Side-chain substitutions in a nanobody against a Citrus protein

The target is an argininosuccinate lyase C-terminal domain-containing protein from Citrus, possibly a single domain of it: MDDSSASYIHLVHHLIEECLVFNMSKEECMEALSKHANIKPVITSTVWKELEKENKEFFEAYARKNAERATVMETRERIEKMLANSTTIRDTK

The starting binder is a nanobody (VHH), numbered sequentially along its chain: QVQLVESGGGLVQVGGSLRLSCVVSGSVSDRSIMGWYRQAPGKRREMVADIITEDDIFYAGSVKGRFTISRDNAKKTSYLQMNNVKPEDTGVYYCRLLTMNGYWGQGTQVTVSS

The predicted pose of the binder on its target:
């Protein structure tokens, strides 16, 4: 009766929906599930892509919302990096 | 093992109101994303509304301000309140969860008559 692969995919699907509640991008979701649920990022990416394929209009609306959020965050991050370069030395790149 | 049962469709006069219900049976959580879609004859299926949380809702532009989606997690139910309906709202309305398998139920017919 059991299909542990199907159960695992359902778990990943559910966790992705949790991430969507928090307005996370695909990349943020991949990182979070890897760090906190020990799920390989490739698995998360595969399930996310299948959800996008089957729920295209939802993900289009979601991506527009996330792009607006990301623009705000990018501006903040650029300011923070500029301030960090002024006060500390960072030579990684 | 998730089943969706849409109800509440029927005839409604232009300017009238109708409330659609969708009861979900099987594995669904408070985090499950629910939506309503519709398909008019000869047109592709389109999103009407999706609800992530009570504060995070997407509407199609054509229904914004007239339709309201809501959910009752305790009853595993999604609702679509249709107000001030127009002839172009005629079609089959489908309840949907985010899915990976392209599943669509039977839907419920809404017909707006003048």
């Amino acid at each position: 009766m059991d299909d542990s692969s199907a159960s695992y995919i359902h778990l990943v699907h559910h966790l992705i929906e949790e991430c969507l509640v928090f307005n996370m991008s695909k990349e943020e979701c991949m990182e979070a599930l890897s760090k906190h649920a020990n799920i390989k990022p490739v698995i998360t990416s595969t399930v996310w892509k299948e959800l996008e394929k089957e729920n295209k209009e939802f993900f289009e609306a979601y991506a527009r919302k996330n792009a607006e959020r990301a623009t705000v965050m990018e501006t903040r991050e650029r300011i923070e990096k500029m301030l960090a370069n002024s006060t500390t030395i960072r030579d990684t790149k | 093992q998730v089943q969706l049962v849409e109800s509440g469709g029927g005839l409604v006069q232009v300017g009238g109101s109708l409330r659609l219900s969708c009861v979900v049976s099987g594995s669904v959580s408070d985090r499950s994303i629910m939506g309503w879609y519709r398909q008019a004859p000869g047109k592709r299926r389109e999103m009407v509304a999706d609800i992530i949380t009570e504060d995070d809702i997407f509407y199609a532009g054509s229904v914004k301000g007239r339709f309201t989606i809501s959910r009752d997690n305790a009853k595993k139910t999604s609702y679509l309140q249709m107000n001030n309906v127009k002839p172009e709202d005629t079609g089959v309305y489908y309840c949907r969860l985010l899915t990976m398998n392209g599943y669509w139920g039977q839907g419920t017919q809404v017909t707006v008559s003048s």

The site is mostly helical. On the target, it includes Ile9, His13, Glu17, Glu18, Leu20, Val21 and helical positions from Val47 to Lys65, plus the loop residues Asn23 and Asn55. Every structure and binding effect described here is computed, and none is measured. Each mutant is made from, and compared with, the best design so far, called the reference. Substitutions are always in the binder.

1. What happens when Asp56 in CDR2 is changed to Asn? Predicted binding is stronger. Asp56 lies against the target's Lys65 and forms a salt bridge with it, whereas Asn56 hydrogen-bonds to the target's Asn23. An amide can donate as well as accept hydrogen bonds, which may suit this spot better than a charge does. This mutant becomes the reference.

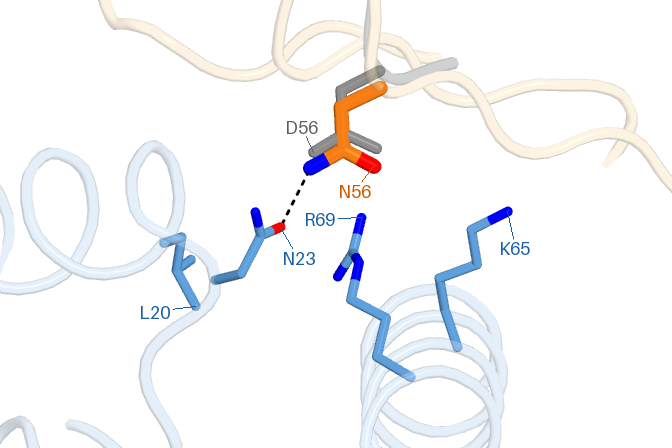
Asp56 to Asn, with the old side chain in gray, the new one in orange and the target's Leu20, Asn23, Lys65 and Arg69 in blue. In every panel, a dashed line is a polar contact in that particular model; the description keeps to bonds found in a majority of the models.

2. How does CDR3 respond to Thr99 to Gly with Asn101 to Arg? The pair weakens predicted binding. Gly99 keeps the backbone hydrogen bond to the target's Asn55, and Arg101 finds no lasting partner where Asn101 grazed the target's Glu54. Despite some gains elsewhere, the binder loses hydrogen bonds to the target's His13, Glu17 and Glu54.

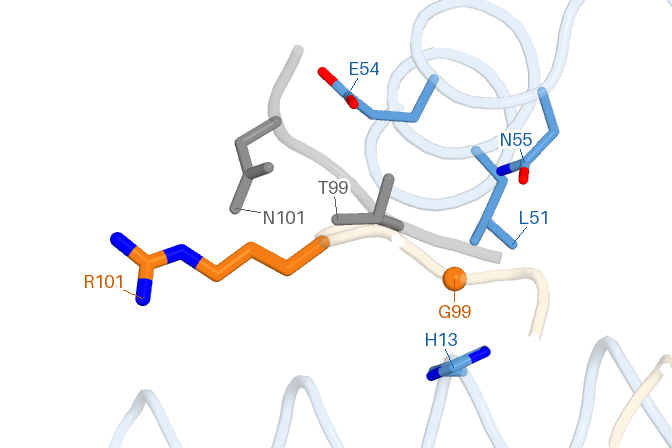
Thr99 to Gly and Asn101 to Arg beside the target's His13, Glu54 and Asn55.

3. What comes of Asn56 to Tyr in CDR2 with Leu97 to Ile in CDR3? Predicted binding is much weaker, and the mutant cannot be reliably placed on the target. Tyrosine replaces the amide that bonded to the target's Asn23 with a bulky ring, while Leu97 only brushed the target's Asn55. Either substitution could be responsible.

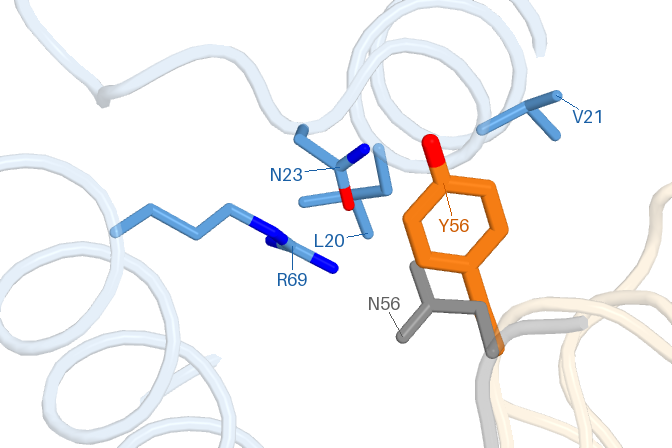
Asn56 to Tyr, laid onto the reference's pose near the target's Leu20, Val21 and Asn23.

4. What about Leu97 to Phe together with Thr99 to His? Predicted binding weakens sharply. Both positions keep their relationship with the target's Asn55, a light touch from 97 and a backbone hydrogen bond from 99. Binder Arg96 gains a bond to that asparagine, and framework Met47 loses one to the target's Glu57. These small changes do not explain so large a drop.

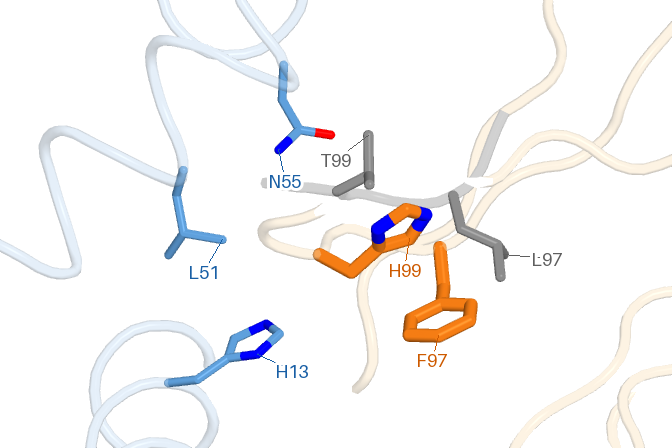
Leu97 to Phe and Thr99 to His near the target's His13, Leu51 and Asn55.

5. How does the design fare with Leu98 to Glu and Met100 to Tyr? Predicted binding is far weaker, and no trustworthy binding geometry emerges. Leu98 sat among the target's Glu17, Leu51, Asn55, Phe58 and Phe59, and Met100 among its Ile9, His13, Val47, Glu50 and Leu51. A carboxylate near Glu17 and a rigid ring in place of a flexible chain are both plausible liabilities.

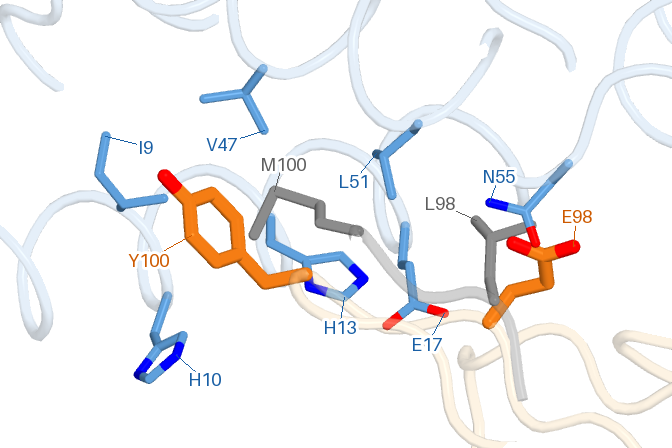
Leu98 to Glu and Met100 to Tyr, laid onto the reference's pose by the target's His13, Glu17, Val47 and Leu51.

6. What is the effect of Thr99 to Gln with Asn101 to Arg? This mutant has weaker predicted binding. Gln99 retains the backbone bond to the target's Asn55, and Arg101 merely skims the target's Glu54, as Asn101 did. The longer side chains add no contact, and binder Met100 slips away from the target's His13.

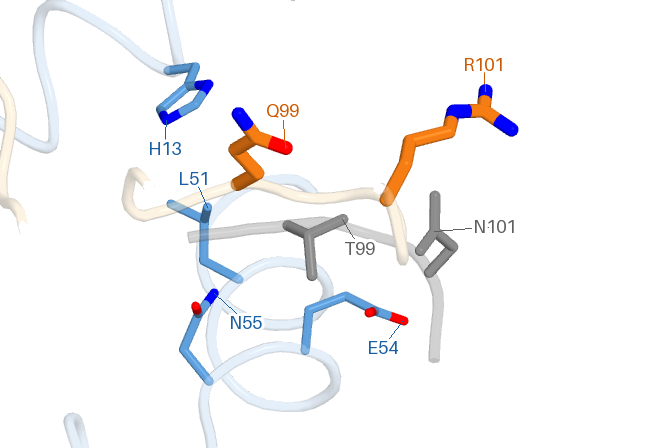
Thr99 to Gln and Asn101 to Arg with the target's His13, Glu54 and Asn55.

7. What follows from Ile33 to Leu in CDR1 and Ile52 to Val in CDR2? Predicted binding becomes much weaker, and the modelled complex is unreliable. Between them, the isoleucines covered the target's Leu20, Val21, Phe58 and Tyr62. Leucine moves a branch and valine removes a carbon, so this hydrophobic patch may be sensitive to shape at one or both positions.

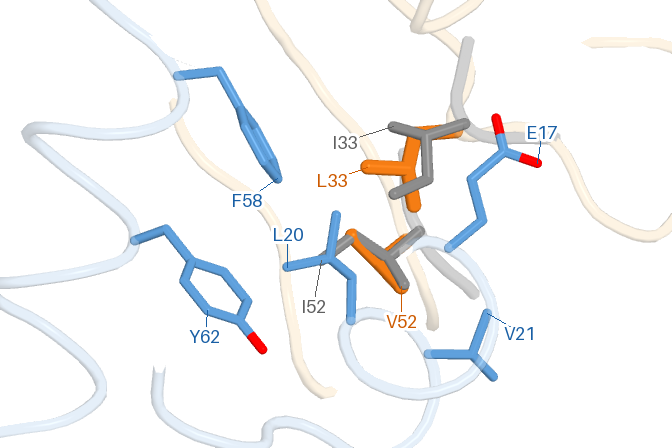
Ile33 to Leu and Ile52 to Val at the target's Leu20, Val21, Phe58 and Tyr62.

8. What do Leu98 to Asn and Thr99 to Lys do? They make predicted binding far weaker. Asn98 gives up leucine's broad contact and only grazes the target's Glu17, while Lys99 moves against the target's Asn55 and Phe58. The binder settles differently, bringing its framework Glu46 near the like-charged Glu57 of the target and costing binder Ile33 and Ile52 some hydrophobic contact.

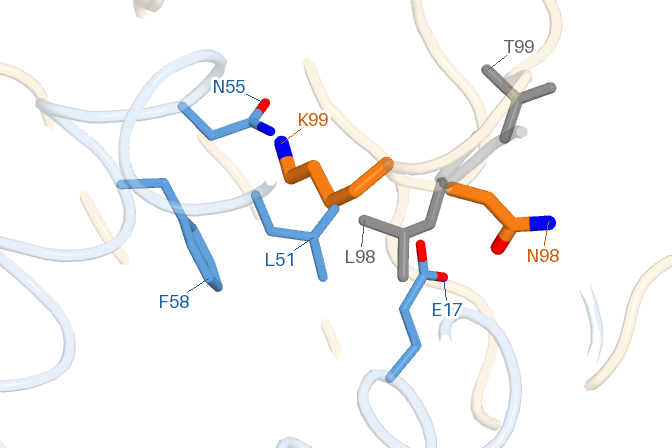
Leu98 to Asn and Thr99 to Lys by the target's Glu17, Asn55 and Phe58, with the old binder laid onto the new pose.

9. Where does Arg96 to Asn in CDR3, with Thr99 to His, leave the design? Predicted binding ends up much weaker. Arg96 hydrogen-bonded to the backbone of the target's Glu54, which the shorter Asn96 apparently cannot reach. His99 trades the bond to the target's Asn55 for contact with its His13 and Glu17, and binder Met100 loses the target's His13 and Leu51.

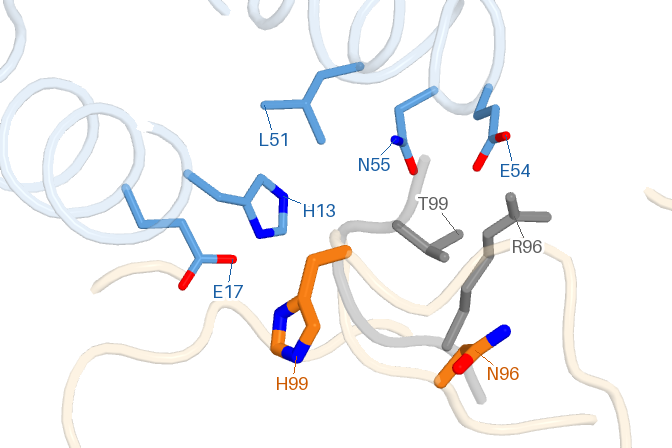
Arg96 to Asn and Thr99 to His with the target's His13, Glu17, Glu54 and Asn55.

10. What does Met100 to Ile do on its own? It weakens predicted binding. Methionine reached the target's Ile9, His13, Val47, Glu50 and Leu51, but isoleucine keeps only Leu51. Both are hydrophobic, so shape is the likely difference: isoleucine is shorter and branches right beside the backbone.

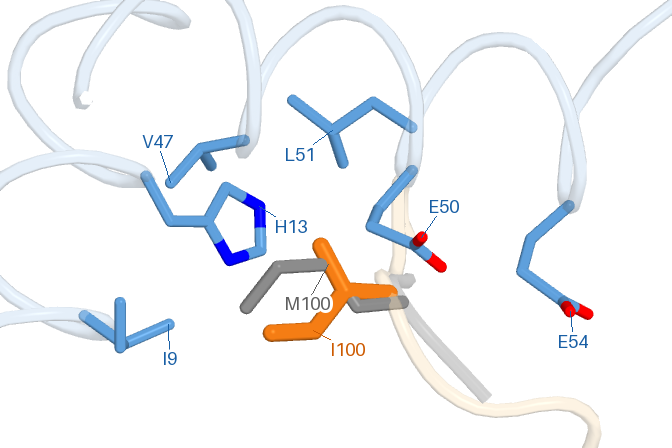
Met100 to Ile among the target's Ile9, His13, Val47, Glu50 and Leu51.

11. And Thr99 to Gly with Met100 to Leu? Predicted binding is stronger. Leucine, which branches farther out than isoleucine, keeps the target's His13, Val47, Glu50 and Leu51, and Gly99 preserves the backbone bond to its Asn55. Binder Thr53 and Asn56 now engage the target's Val21, while binder Ile33 loses the target's Glu17 and Leu20. The credit cannot be divided, and both substitutions enter the reference.

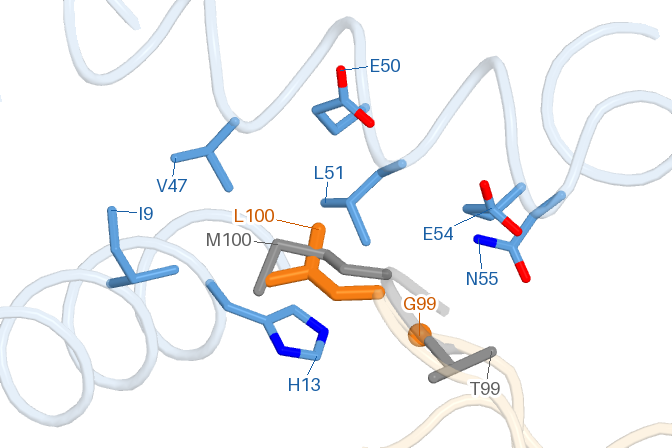
Thr99 to Gly and Met100 to Leu beside the target's His13, Val47, Leu51 and Asn55.

12. What results from Arg31 to Lys in CDR1 and Phe58 to Val in CDR2? Much weaker predicted binding results. Lys31 still touches the target's Glu18 but loses arginine's salt bridge with it and the contact with the target's Val21. The binder's Phe58 spanned the target's Phe58, Ala61, Tyr62 and Lys65, of which valine reaches only Ala61. Both losses may contribute.

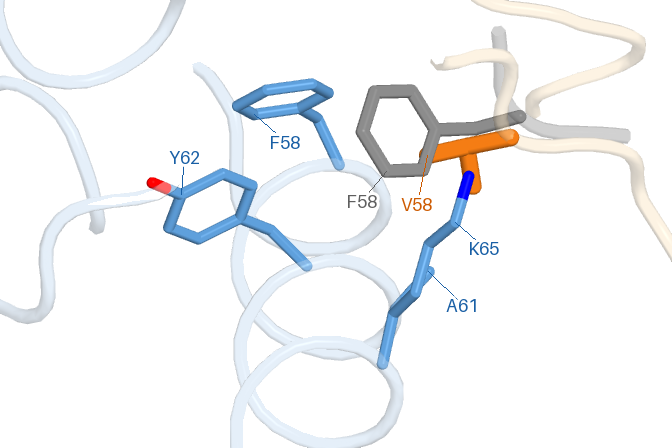
Binder Phe58 to Val against the target's Phe58, Ala61, Tyr62 and Lys65.

13. How do Leu98 to His and Asn101 to Arg compare with the reference? Together they strengthen predicted binding. His98 gives up leucine's contact with the target's Phe58 but stays against its Asn55 and adds a hydrogen bond there. Arg101 only brushes the target's Glu54, yet that glutamate gains a salt bridge from binder Arg96 and a backbone bond from binder Gly102. This richer polar network is a plausible cause, and both substitutions are carried forward.

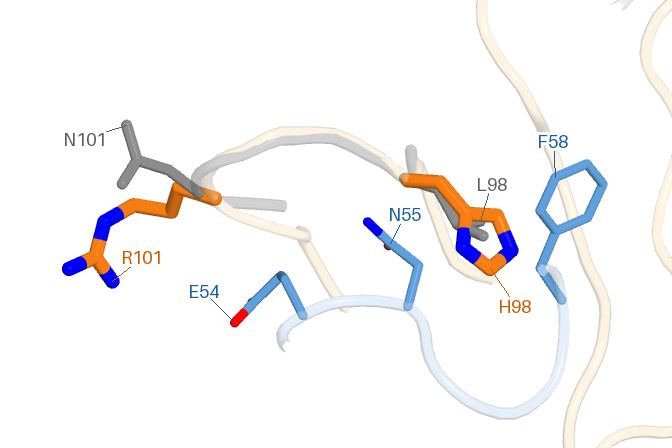
Leu98 to His and Asn101 to Arg near the target's Glu54, Asn55 and Phe58.

14. What if Gly99 goes back to Thr? Predicted binding is far weaker. Threonine keeps the backbone bond to the target's Asn55 and even adds contact with its His13, but binder Gly102 loses its bond to the target's Glu54. The single substitution shows that glycine matters in this version of the loop, perhaps because it allows a conformation that threonine hinders.

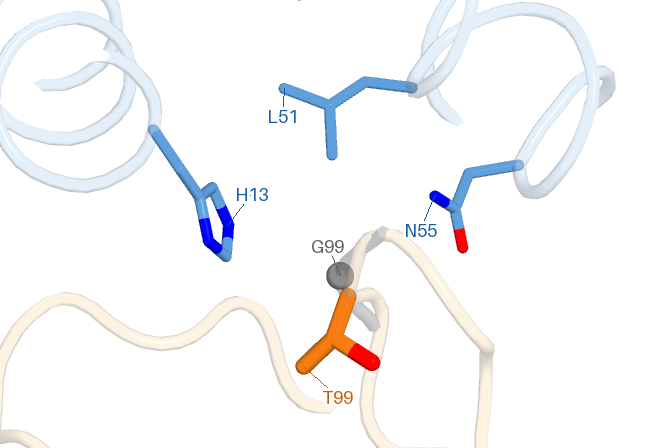
Gly99 to Thr with the target's His13, Leu51 and Asn55.

15. What happens with Gly99 to Leu and Leu100 to Phe? Predicted binding weakens greatly. Phe100 leaves the target's Val47, Glu50 and Leu51 to lie by its His10 and His13, and Leu99 moves against the target's Asn55, Phe58 and Phe59. The added bulk seems to reposition the binder, whose Arg31 loses the salt bridge to the target's Glu18 and whose Glu46 approaches the target's Glu57.

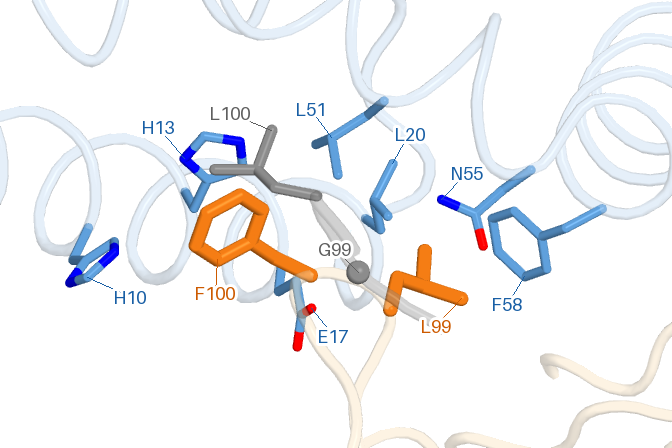
Gly99 to Leu and Leu100 to Phe among the target's His10, His13, Asn55 and Phe58.

16. What is the outcome of His98 to Leu with Leu100 to Arg? Predicted binding is much weaker. Arg100 forms a salt bridge with the target's Glu50 but loses its His13 and Val47, and Leu98 regains the target's Phe58 while giving up the hydrogen bond to its Asn55. The Arg96 salt bridge and Gly102 bond from the binder to the target's Glu54 also disappear. The new charge pair apparently cannot offset these losses.

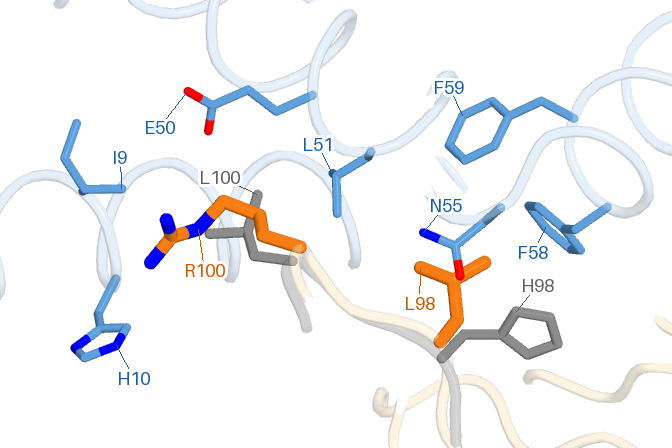
His98 to Leu and Leu100 to Arg by the target's Glu50, Leu51, Asn55 and Phe58.

17. How do Arg96 to Asn and Arg101 to Asn affect the design? Predicted binding comes out weaker. Neither asparagine holds on to the target, so Arg96's salt bridge to the target's Glu54 and its hydrogen bonds to Glu54 and Asn55 are gone. Since Arg101 made only glancing contact, position 96 is the likelier cause, though it is not tested alone.

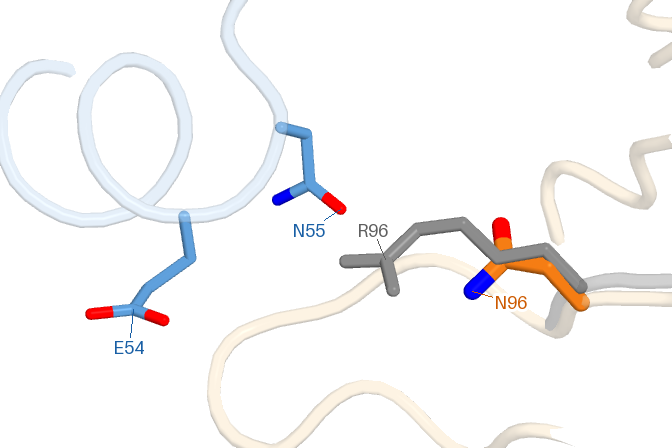
Arg96 to Asn beside the target's Glu54 and Asn55.

18. What does Arg101 to His change? Predicted binding is about the same. Both side chains just skim the target's Glu54, which suggests that arginine is not specifically needed here. Binder Met47 and Asn56 lose contacts with the target's Glu57 and Asn23, respectively, without a clear penalty. The reference keeps Arg101.

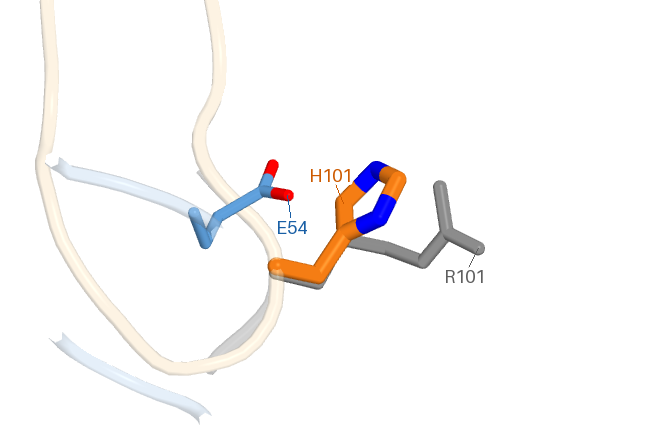
Arg101 to His next to the target's Glu54.

19. What about Asn56 to Ser? Predicted binding is weaker. Asn56 rested against the target's Val21 and hydrogen-bonded to its backbone and to the target's Asn23, whereas serine only grazes this area. Binder Ile57 also loses its backbone bond to the target's Lys65. Serine is polar too, but probably too short to do the amide's job.

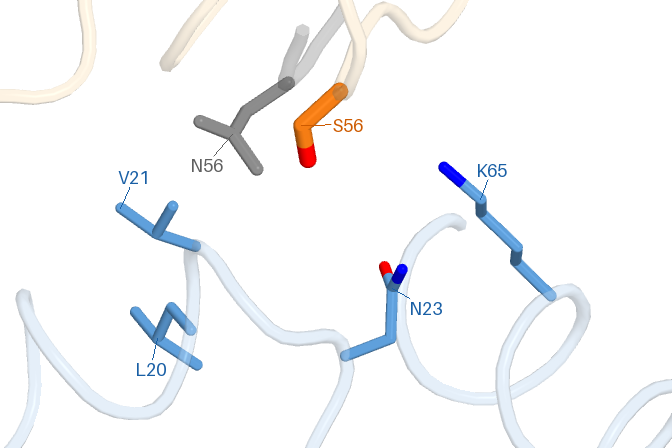
Asn56 to Ser near the target's Leu20, Val21, Asn23 and Lys65.

The best design overall is mutant 13, which carries Asp56 to Asn, Leu98 to His, Thr99 to Gly, Met100 to Leu and Asn101 to Arg. Its predicted binding is much stronger than that of the starting nanobody, and its interface is modelled with confidence.

Its sequence is: QVQLVESGGGLVQVGGSLRLSCVVSGSVSDRSIMGWYRQAPGKRREMVADIITEDNIFYAGSVKGRFTISRDNAKKTSYLQMNNVKPEDTGVYYCRLHGLRGYWGQGTQVTVSS

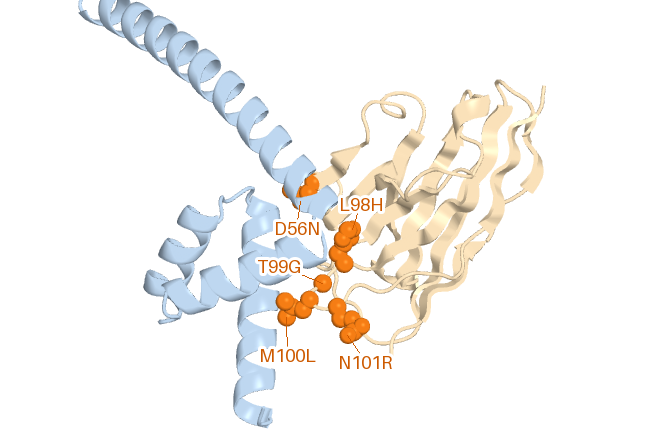
The final complex, with the target in pale blue, the binder in pale orange and the side chains that differ from the start as orange spheres.

For this target, the predictions favor hydrophobic cover with well-placed polar groups around it. Binder Ile33, Ile52 and Phe58 cover the target's Leu20, Phe58, Ala61 and Tyr62, and binder Arg31 pairs with the target's Glu18, although these positions were changed only in pairs. At binder position 56, the neutral amide of asparagine does better than aspartate or serine, bonding to the target's Val21 and Asn23.

In CDR3, the predictions favor arginine at 96 and histidine at 98 to engage the target's Glu54 and Asn55, with glycine at 99 in that setting. Position 100 suits leucine or methionine, which reach the target's His13, Val47, Glu50 and Leu51, while position 101 accepts arginine or histidine. The predictions argue against isoleucine at 100 and, on the less direct evidence of paired substitutions, against bulky side chains at 99, aromatic or charged ones at 100, and shorter ones at 31, 52, 58 and 96.